The target is the addiction module toxin RelE.

Target sequence: MRVISKATLVEFWLRHPASRQALQTWFEDAHHAQWKTPQDIKLRYASASFVAANRVVFNIKGNEFRLVVAVAYRFEALYIKFVGTHAQYDAIDAATVENQP

Starting nanobody, numbered sequentially along the chain: DVQLVESGGGLVQPGGSLRLSCAASGFTFSTYIMGWFRQAPGKEREFIGAIDFTGIITYYAVSEKGRFTISRDNSKNTLYLQMNSLRPEDTAVYYCAASKDYDANEKPEDWDYWGQGTLVTVSS

Here is the predicted structure of the unmutated complex.
């Protein structure tokens, strides 16, 4: 699927090097994936949480990082809405957060 | 007051090309997905394709054979449909539509706003 955008992940892992390998793995999985339904994502990422309006919360490197993605199945696209530490995630609403440029 | 206004329809010969435009006003265009539909005489309204809010990603109905290209210009609040290699079967009223739902399906009822339509006639 197309990830909009990888740059958001790169900027984050440059500031948080501990997240780099896990986020790179997630990106490669997502970029090559053909997820058609929420079940397809759940089969690959059993700990993923589904929130309102086609949003998925991924656990990255166990509980250390959170990734919020809006999934457009018809467009075959993934929109990065948030990437942060567990503490930063506790301060946002996953259903409404928007990616800052 | 939301408005979608199609233009660029008309009479064209088979094998010809047309570019349709859809001018949008009354809403934040860049936060909506946009789509094109058409309705031939005696048929139901048919999905052609959609474009995401960024303009980078499109998808088309399975029946579309690559003759039509959807684009948008968010700085002009305008959606486009480039139609090439036109055939008599393409004769229809063409509608633009807008939705906030990223997965609005091929069903017309999933779309929030509609234009009035522009007639395209493909005939010798």
């Amino acid at each position: 699927m197309r990830v909009i955008s990888k740059a958001t992940l790169v900027e984050f892992w440059l500031r948080h090097p501990a997240s780099r390998q896990a986020l790179q793995t997630w990106f490669e999985d997502a970029h090559h994936a053909q997820w058609k339904t929420p079940q397809d994502i759940k089969l690959r990422y059993a700990s993923a949480s589904f929130v309102a309006a086609n949003r998925v919360v991924f656990n990255i490197k166990g509980n250390e990082f959170r990734l919020v993605v809006a999934v457009a199945y018809r467009f075959e696209a993934l929109y990065i809405k948030f990437v942060g530490t567990h503490a930063q995630y506790d301060a946002i609403d996953a259903a409404t957060v928007e990616n800052q440029p | 007051d939301v408005q979608l206004v199609e233009s660029g329809g008309g009479l064209v010969q088979p094998g010809g090309s047309l570019r349709l435009s859809c001018a949008a006003s009354g809403f934040t265009f860049s936060t909506y997905i946009m789509g094109w539909f058409r309705q031939a005489p005696g048929k139901e309204r048919e999905f052609i394709g959609a474009i995401d809010f960024t303009g980078i990603i499109t998808y088309y109905a399975v029946s579309e054979k690559g003759r039509f290209t959807i684009s948008r210009d968010n700085s002009k609040n305008t959606l486009y449909l480039q139609m090439n290699s036109l055939r008599p079967e393409d004769t229809a009223v063409y509608y633009c539509a807008a939705s906030k739902d990223y997965d609005a399906n091929e069903k017309p009822e999933d779309w929030d706003y509609w234009g009035q339509g522009t007639l395209v006639t493909v005939s010798s």

All structures and changes in binding described here are computed predictions, not measurements.

What happens with I33→L, in the nanobody's CDR1? Predicted affinity decreases, and the starting design remains the current lead. The isoleucine rests against F75, on a helix of the target, while the leucine candidate cannot be placed on RelE with confidence. The two side chains are the same size, so shape may be what counts: isoleucine branches next to the backbone, leucine one carbon farther out.

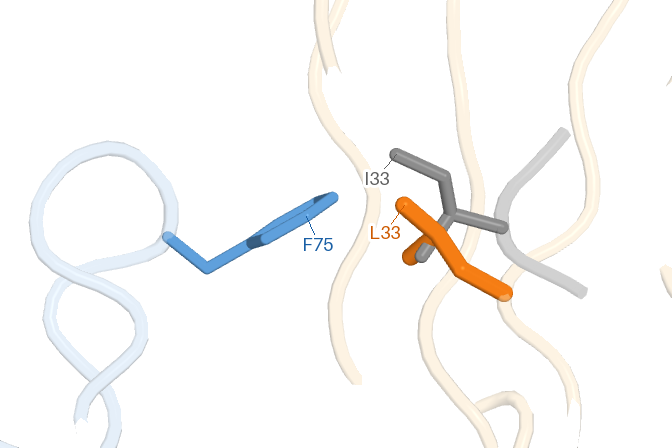
I33→L beside target F75, with the old side chain in gray, the new one in orange and the target in blue. Each close-up shows one of several predicted models, with close polar atoms joined by dashes; the discussion ignores those that don't recur across predictions.

Does a negative charge in CDR2, through I56→D, make a difference? Predicted affinity stays about level, and the mutation is not kept. The isoleucine only grazes target R2, whereas the aspartate hydrogen-bonds to it through its own backbone, with no salt bridge. Binder Y102 also gains a hydrogen bond to target K81, but these additions bring no clear net benefit.

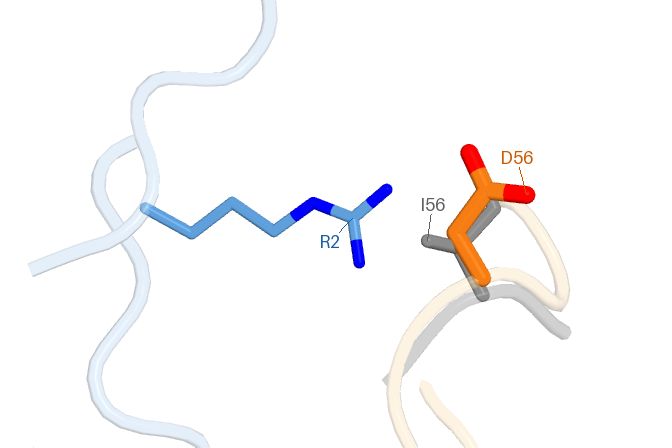
I56→D next to target R2.

How does N105→S, in CDR3, fare? Predicted affinity increases, making this candidate the current lead. The asparagine lies against target R74, which the shorter serine hardly reaches. Reduced contact does not itself explain a gain, though a small residue may leave the arginine more room.

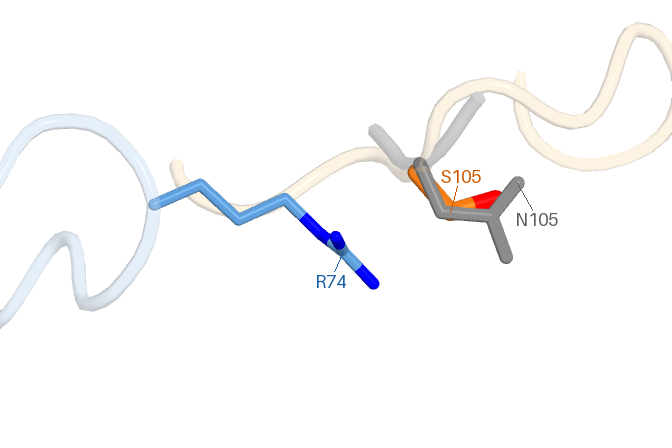
N105→S alongside target R74.

What about valine in CDR1, with I33→V? The mutation increases predicted affinity and is carried forward. Valine keeps the contact with target F75, and CDR3 adjusts: binder A104 now meets F75, binder Y102 hydrogen-bonds to target E98, and binder D103 trades a hydrogen bond with target R74 for one to the backbone of F75. Unlike leucine, valine shares isoleucine's early branch, suggesting that this spot prefers a compact, beta-branched side chain.

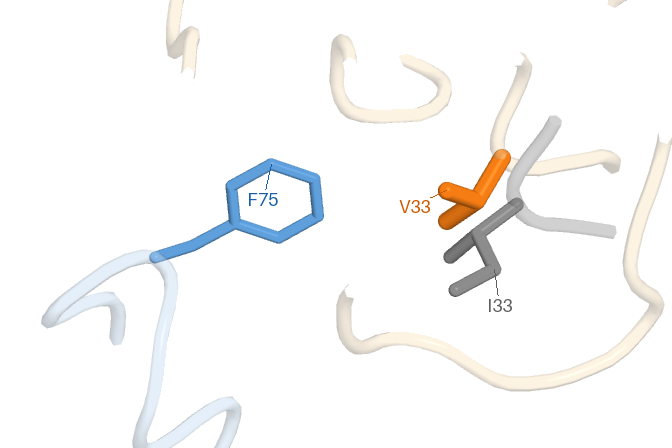
I33→V with target F75.

And the same trim in CDR2, I57→V? Predicted affinity increases again, so the mutation joins the current lead. Valine retains isoleucine's contacts with target R2 and F75 and adds A77, on a target strand. Binder I56 reaches target I4, while binder D103 regains its backbone hydrogen bond to target R74 and forms a salt bridge with it. The two CDR3 contacts just gained with target F75 fall away. Perhaps the smaller side chain lets CDR2 settle closer to the strands.

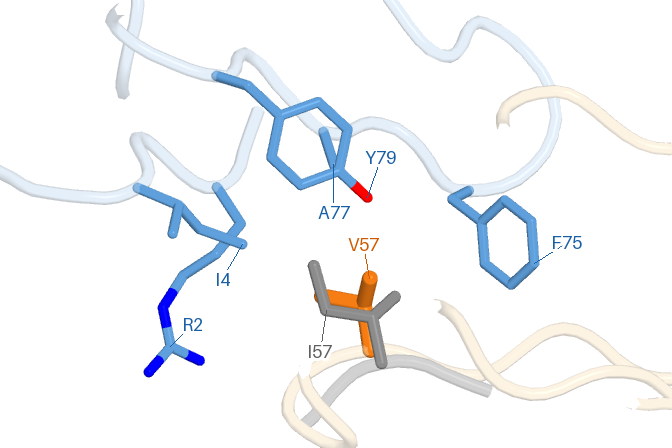
I57→V among target R2, I4, F75, A77 and Y79.

Can serine stand in for a CDR2 aspartate, as in D52→S? Predicted affinity decreases sharply. Both residues touch target F75, but only aspartate hydrogen-bonds to target Y79. Among other shifts, binder V57 leaves target A77 and binder D103 loses its salt bridge. A carboxylate is a good acceptor for a tyrosine hydroxyl, and serine is probably too short to take over.

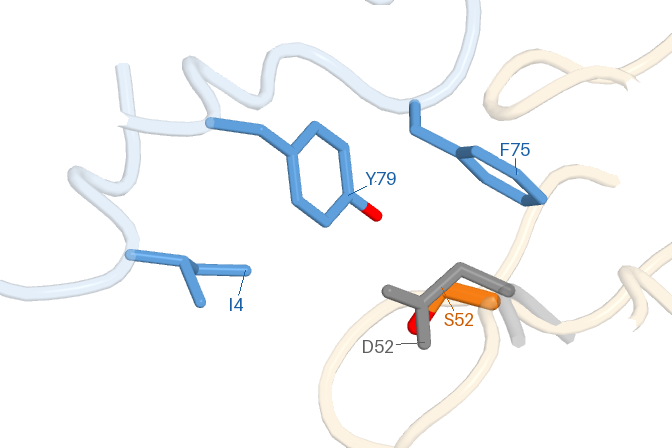
D52→S near target I4, F75 and Y79.

What does A104→W do in CDR3? It brings a large decrease in predicted affinity. Alanine merely brushes target R74 and F75; tryptophan presses against both, and binder E106 gains a salt bridge to R74. However, binder I56, V57 and Y59 lose their contacts with target I4, A77 and R74, respectively. The bulky ring may be levering CDR2 out of place.

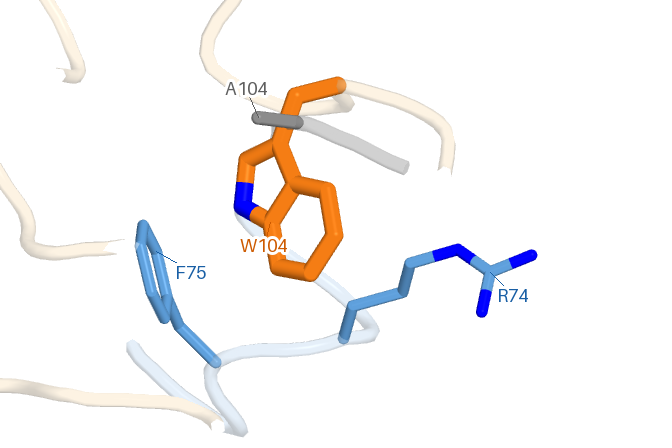
A104→W beside target R74 and F75.

How about S105→F, one position along? Here too, predicted affinity decreases steeply. Where serine scarcely meets target R74, phenylalanine lies against both R74 and F75. Meanwhile binder I56 parts from target I4, and binder V57 from target R2 and A77. Extra bulk against the helix again seems to cost packing on the strands.

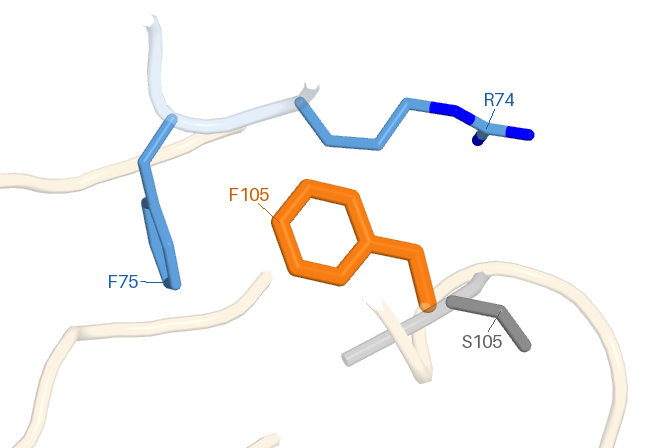
S105→F with target R74 and F75.

What follows from removing a CDR3 hydroxyl with Y102→F? The result is an increase in predicted affinity, and this candidate becomes the current lead. In the previous lead, the tyrosine packs only against target A70. Phenylalanine spreads across target A70, V71, A72 and Y79 on the strands, plus N54 in a target loop. With no hydroxyl needing water or a hydrogen-bond partner, the ring can plausibly sit deeper on this mostly nonpolar patch.

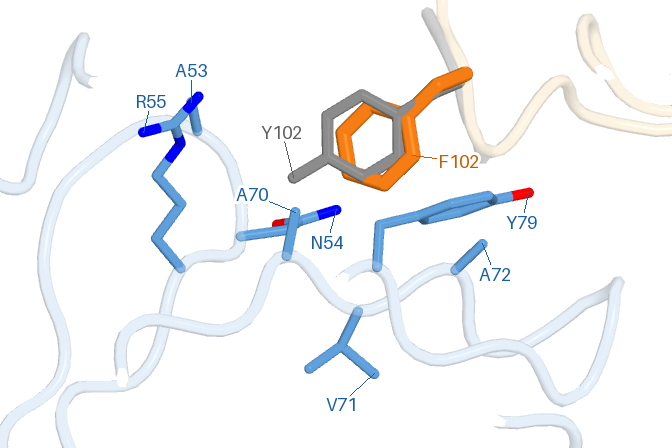
Y102→F amid target residues including N54, A70, V71, A72 and Y79.

Is methionine an option in CDR3, through D103→M? Predicted affinity decreases greatly. The aspartate nestles against target A72, Y73 and R74, hydrogen-bonds to the backbone of the last two, and holds R74 with both a salt bridge and a hydrogen bond from its own backbone. Methionine has no carboxylate to reproduce that network, which may be why no reliable complex emerges.

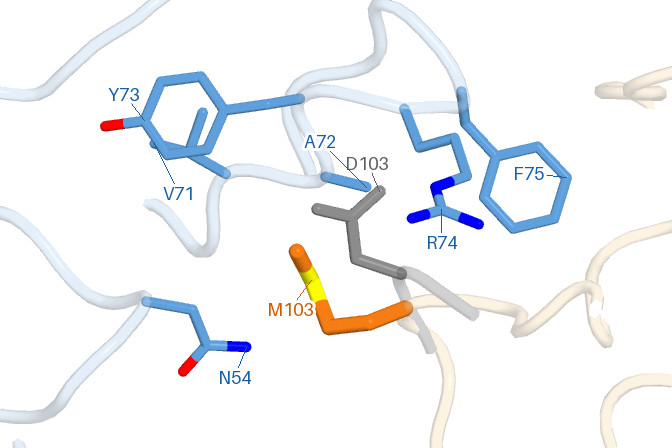
D103→M with target N54 and V71 through F75.

Where does S105→Y take the design? To a large decrease in predicted affinity. Serine sits at the fringe of target R74, and the tyrosine candidate's placement is too uncertain to read contacts from. With serine ahead of asparagine and both aromatics far behind serine, small size looks like the preference here.

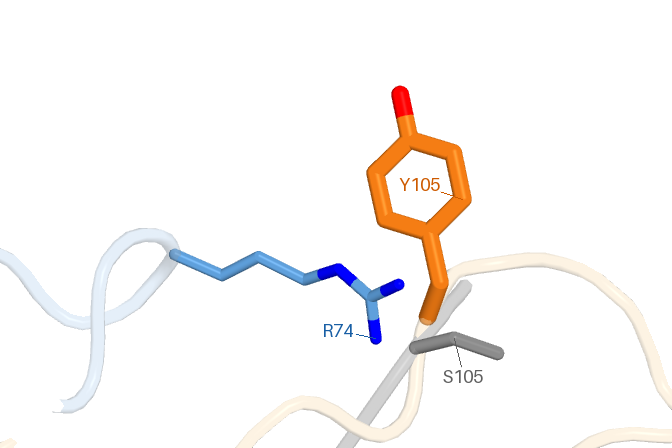
S105→Y next to target R74.

What if CDR3 is stiffened with D103→P? Predicted affinity decreases by a wide margin, and the model finds no dependable binding arrangement. Proline cannot supply aspartate's charge for target R74 or its side-chain hydrogen bonds to the backbone of target Y73 and R74. Its ring may also bend the loop.

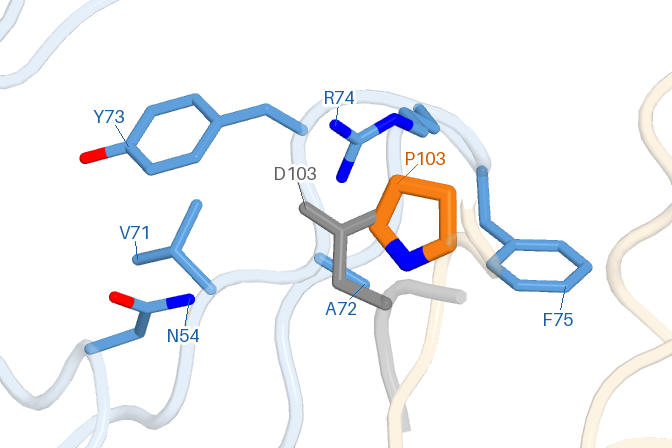
D103→P laid onto the earlier design's pose, near target N54 and V71 through F75.

Would a hydrophobic residue suit CDR2, as in D52→I? This mutation strongly decreases predicted affinity and leaves the bound position unresolved. Isoleucine could in principle lie against target F75, as aspartate does, but its side chain cannot hydrogen-bond to target Y79. Together with the serine result, that suggests the polar link matters.

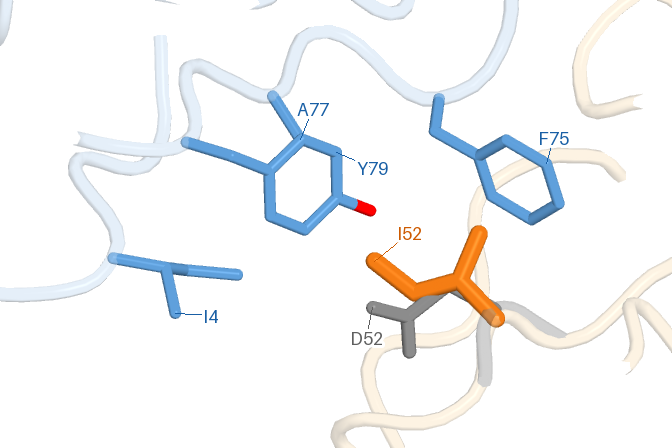
D52→I superimposed on the earlier design's pose, with target I4, F75, A77 and Y79.

How does V57→L, also in CDR2, compare with the current lead? Its predicted affinity decreases markedly. Leucine still touches target R2 and F75 but loses A77, and binder I56 comes away from target R2 and I4. CDR3 shifts too, and new hydrogen bonds from binder D101 to target N54 and binder A104 to target R74 do not compensate. Valine outranks both larger side chains tried here, pointing to a tight space.

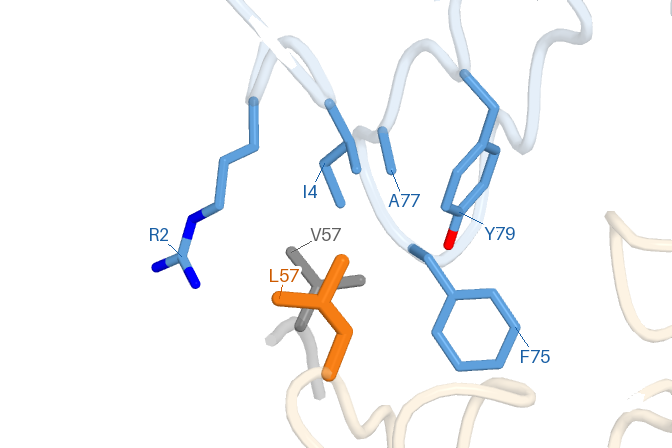
V57→L among target R2, I4, F75, A77 and Y79.

What comes of I51→W, near the start of CDR2? A steep decrease in predicted affinity follows, with no trustworthy model of the complex. The isoleucine makes only glancing contact with target F75, so the interface offers little explanation. This position usually faces into the nanobody's own fold, where tryptophan could distort the loop.

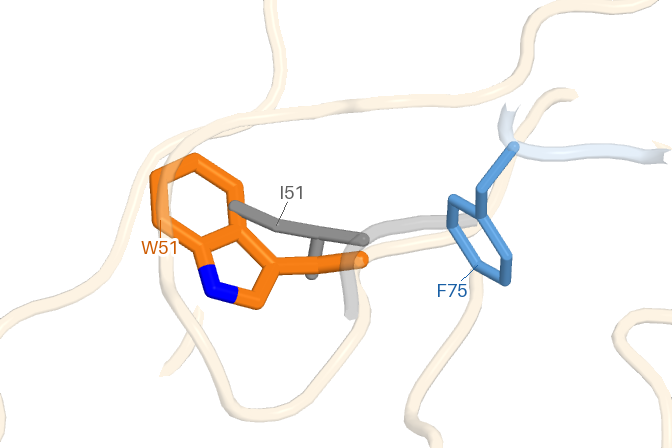
I51→W laid onto the earlier design's pose, beside target F75.

Could an aromatic ring serve next door, with D52→Y? Predicted affinity decreases heavily, and the candidate has no convincing fit on RelE. Tyrosine can form hydrogen bonds, but it is probably too long for the spot where aspartate touches target F75 and bonds to target Y79.

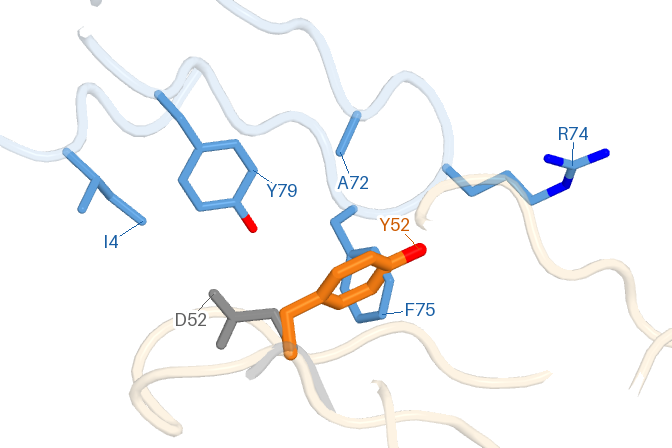
D52→Y overlaid on the earlier design's pose, with target I4, A72, R74, F75 and Y79.

And a ring in CDR3, through D103→F? The decrease in predicted affinity is large, and the new contacts cannot be assigned reliably. Like methionine and proline, phenylalanine removes the carboxylate that engages target Y73 and R74. Nonpolar surface appears to be no substitute for those bonds.

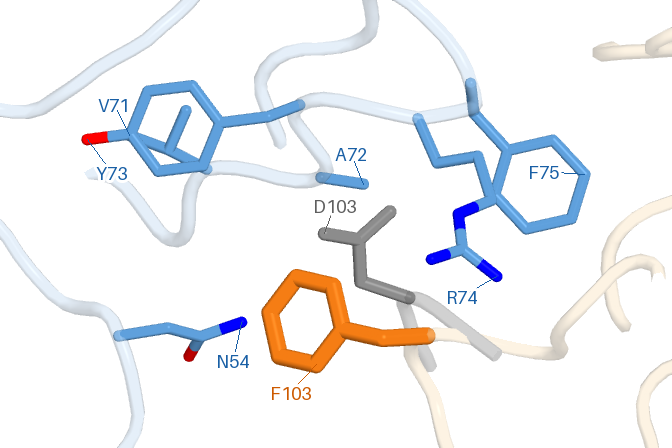
D103→F near target N54 and V71 through F75.

What is the effect of I56→P in CDR2? Predicted affinity decreases substantially, so isoleucine stays. In the current lead it leans on target R2 and I4; proline only skims R2, and binder V57 loses target A77. Aspartate was tolerated here when the position made little contact, so the penalty may reflect proline's constrained backbone, the packing acquired since, or both.

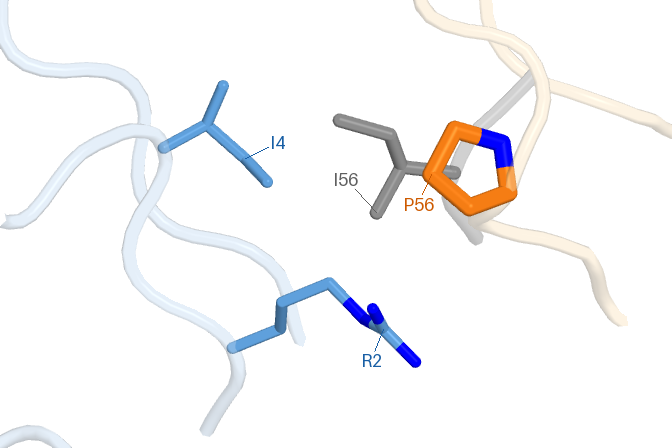
I56→P alongside target R2 and I4.

The best design overall carries I33→V/I57→V/Y102→F/N105→S, with a large increase in predicted affinity over the starting nanobody.

Final sequence: DVQLVESGGGLVQPGGSLRLSCAASGFTFSTYVMGWFRQAPGKEREFIGAIDFTGIVTYYAVSEKGRFTISRDNSKNTLYLQMNSLRPEDTAVYYCAASKDFDASEKPEDWDYWGQGTLVTVSS

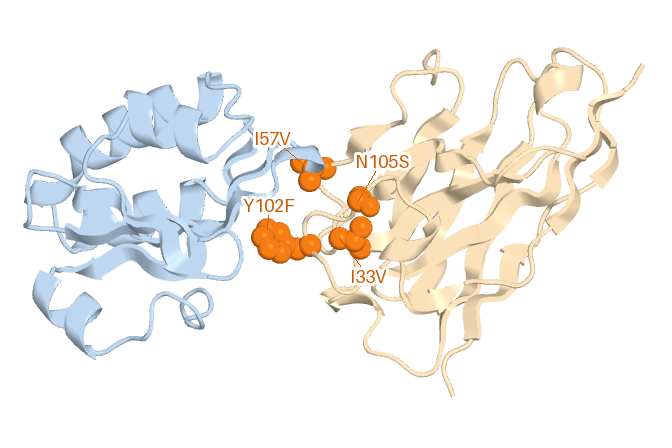
The whole final complex, with RelE in pale blue, the nanobody in pale orange and the side chains that differ from the start as orange spheres.

The predictions favor a binder that combines two aspartate anchors with close nonpolar packing. Binder D52 hydrogen-bonds to target Y79, and binder D103 engages both the backbone of the target helix and the charge of its R74. Binder V33, A50, V57 and Y59 surround target F75, with valine the best residue tried at 33 and 57. On the strands, binder I56 covers target R2 and I4, binder F53 meets target Y79, and the patch around target A70 to A72 prefers phenylalanine to tyrosine at binder position 102.

They also favor keeping binder positions 104 and 105 small, as alanine and serine. The changes to avoid in the nanobody are replacing either aspartate anchor, leucine at 33 or 57, proline at 56, and large aromatics at 51, 104 or 105. For this target, added bulk against the helix does not appear to be worth the loss of CDR2's fit on the strands.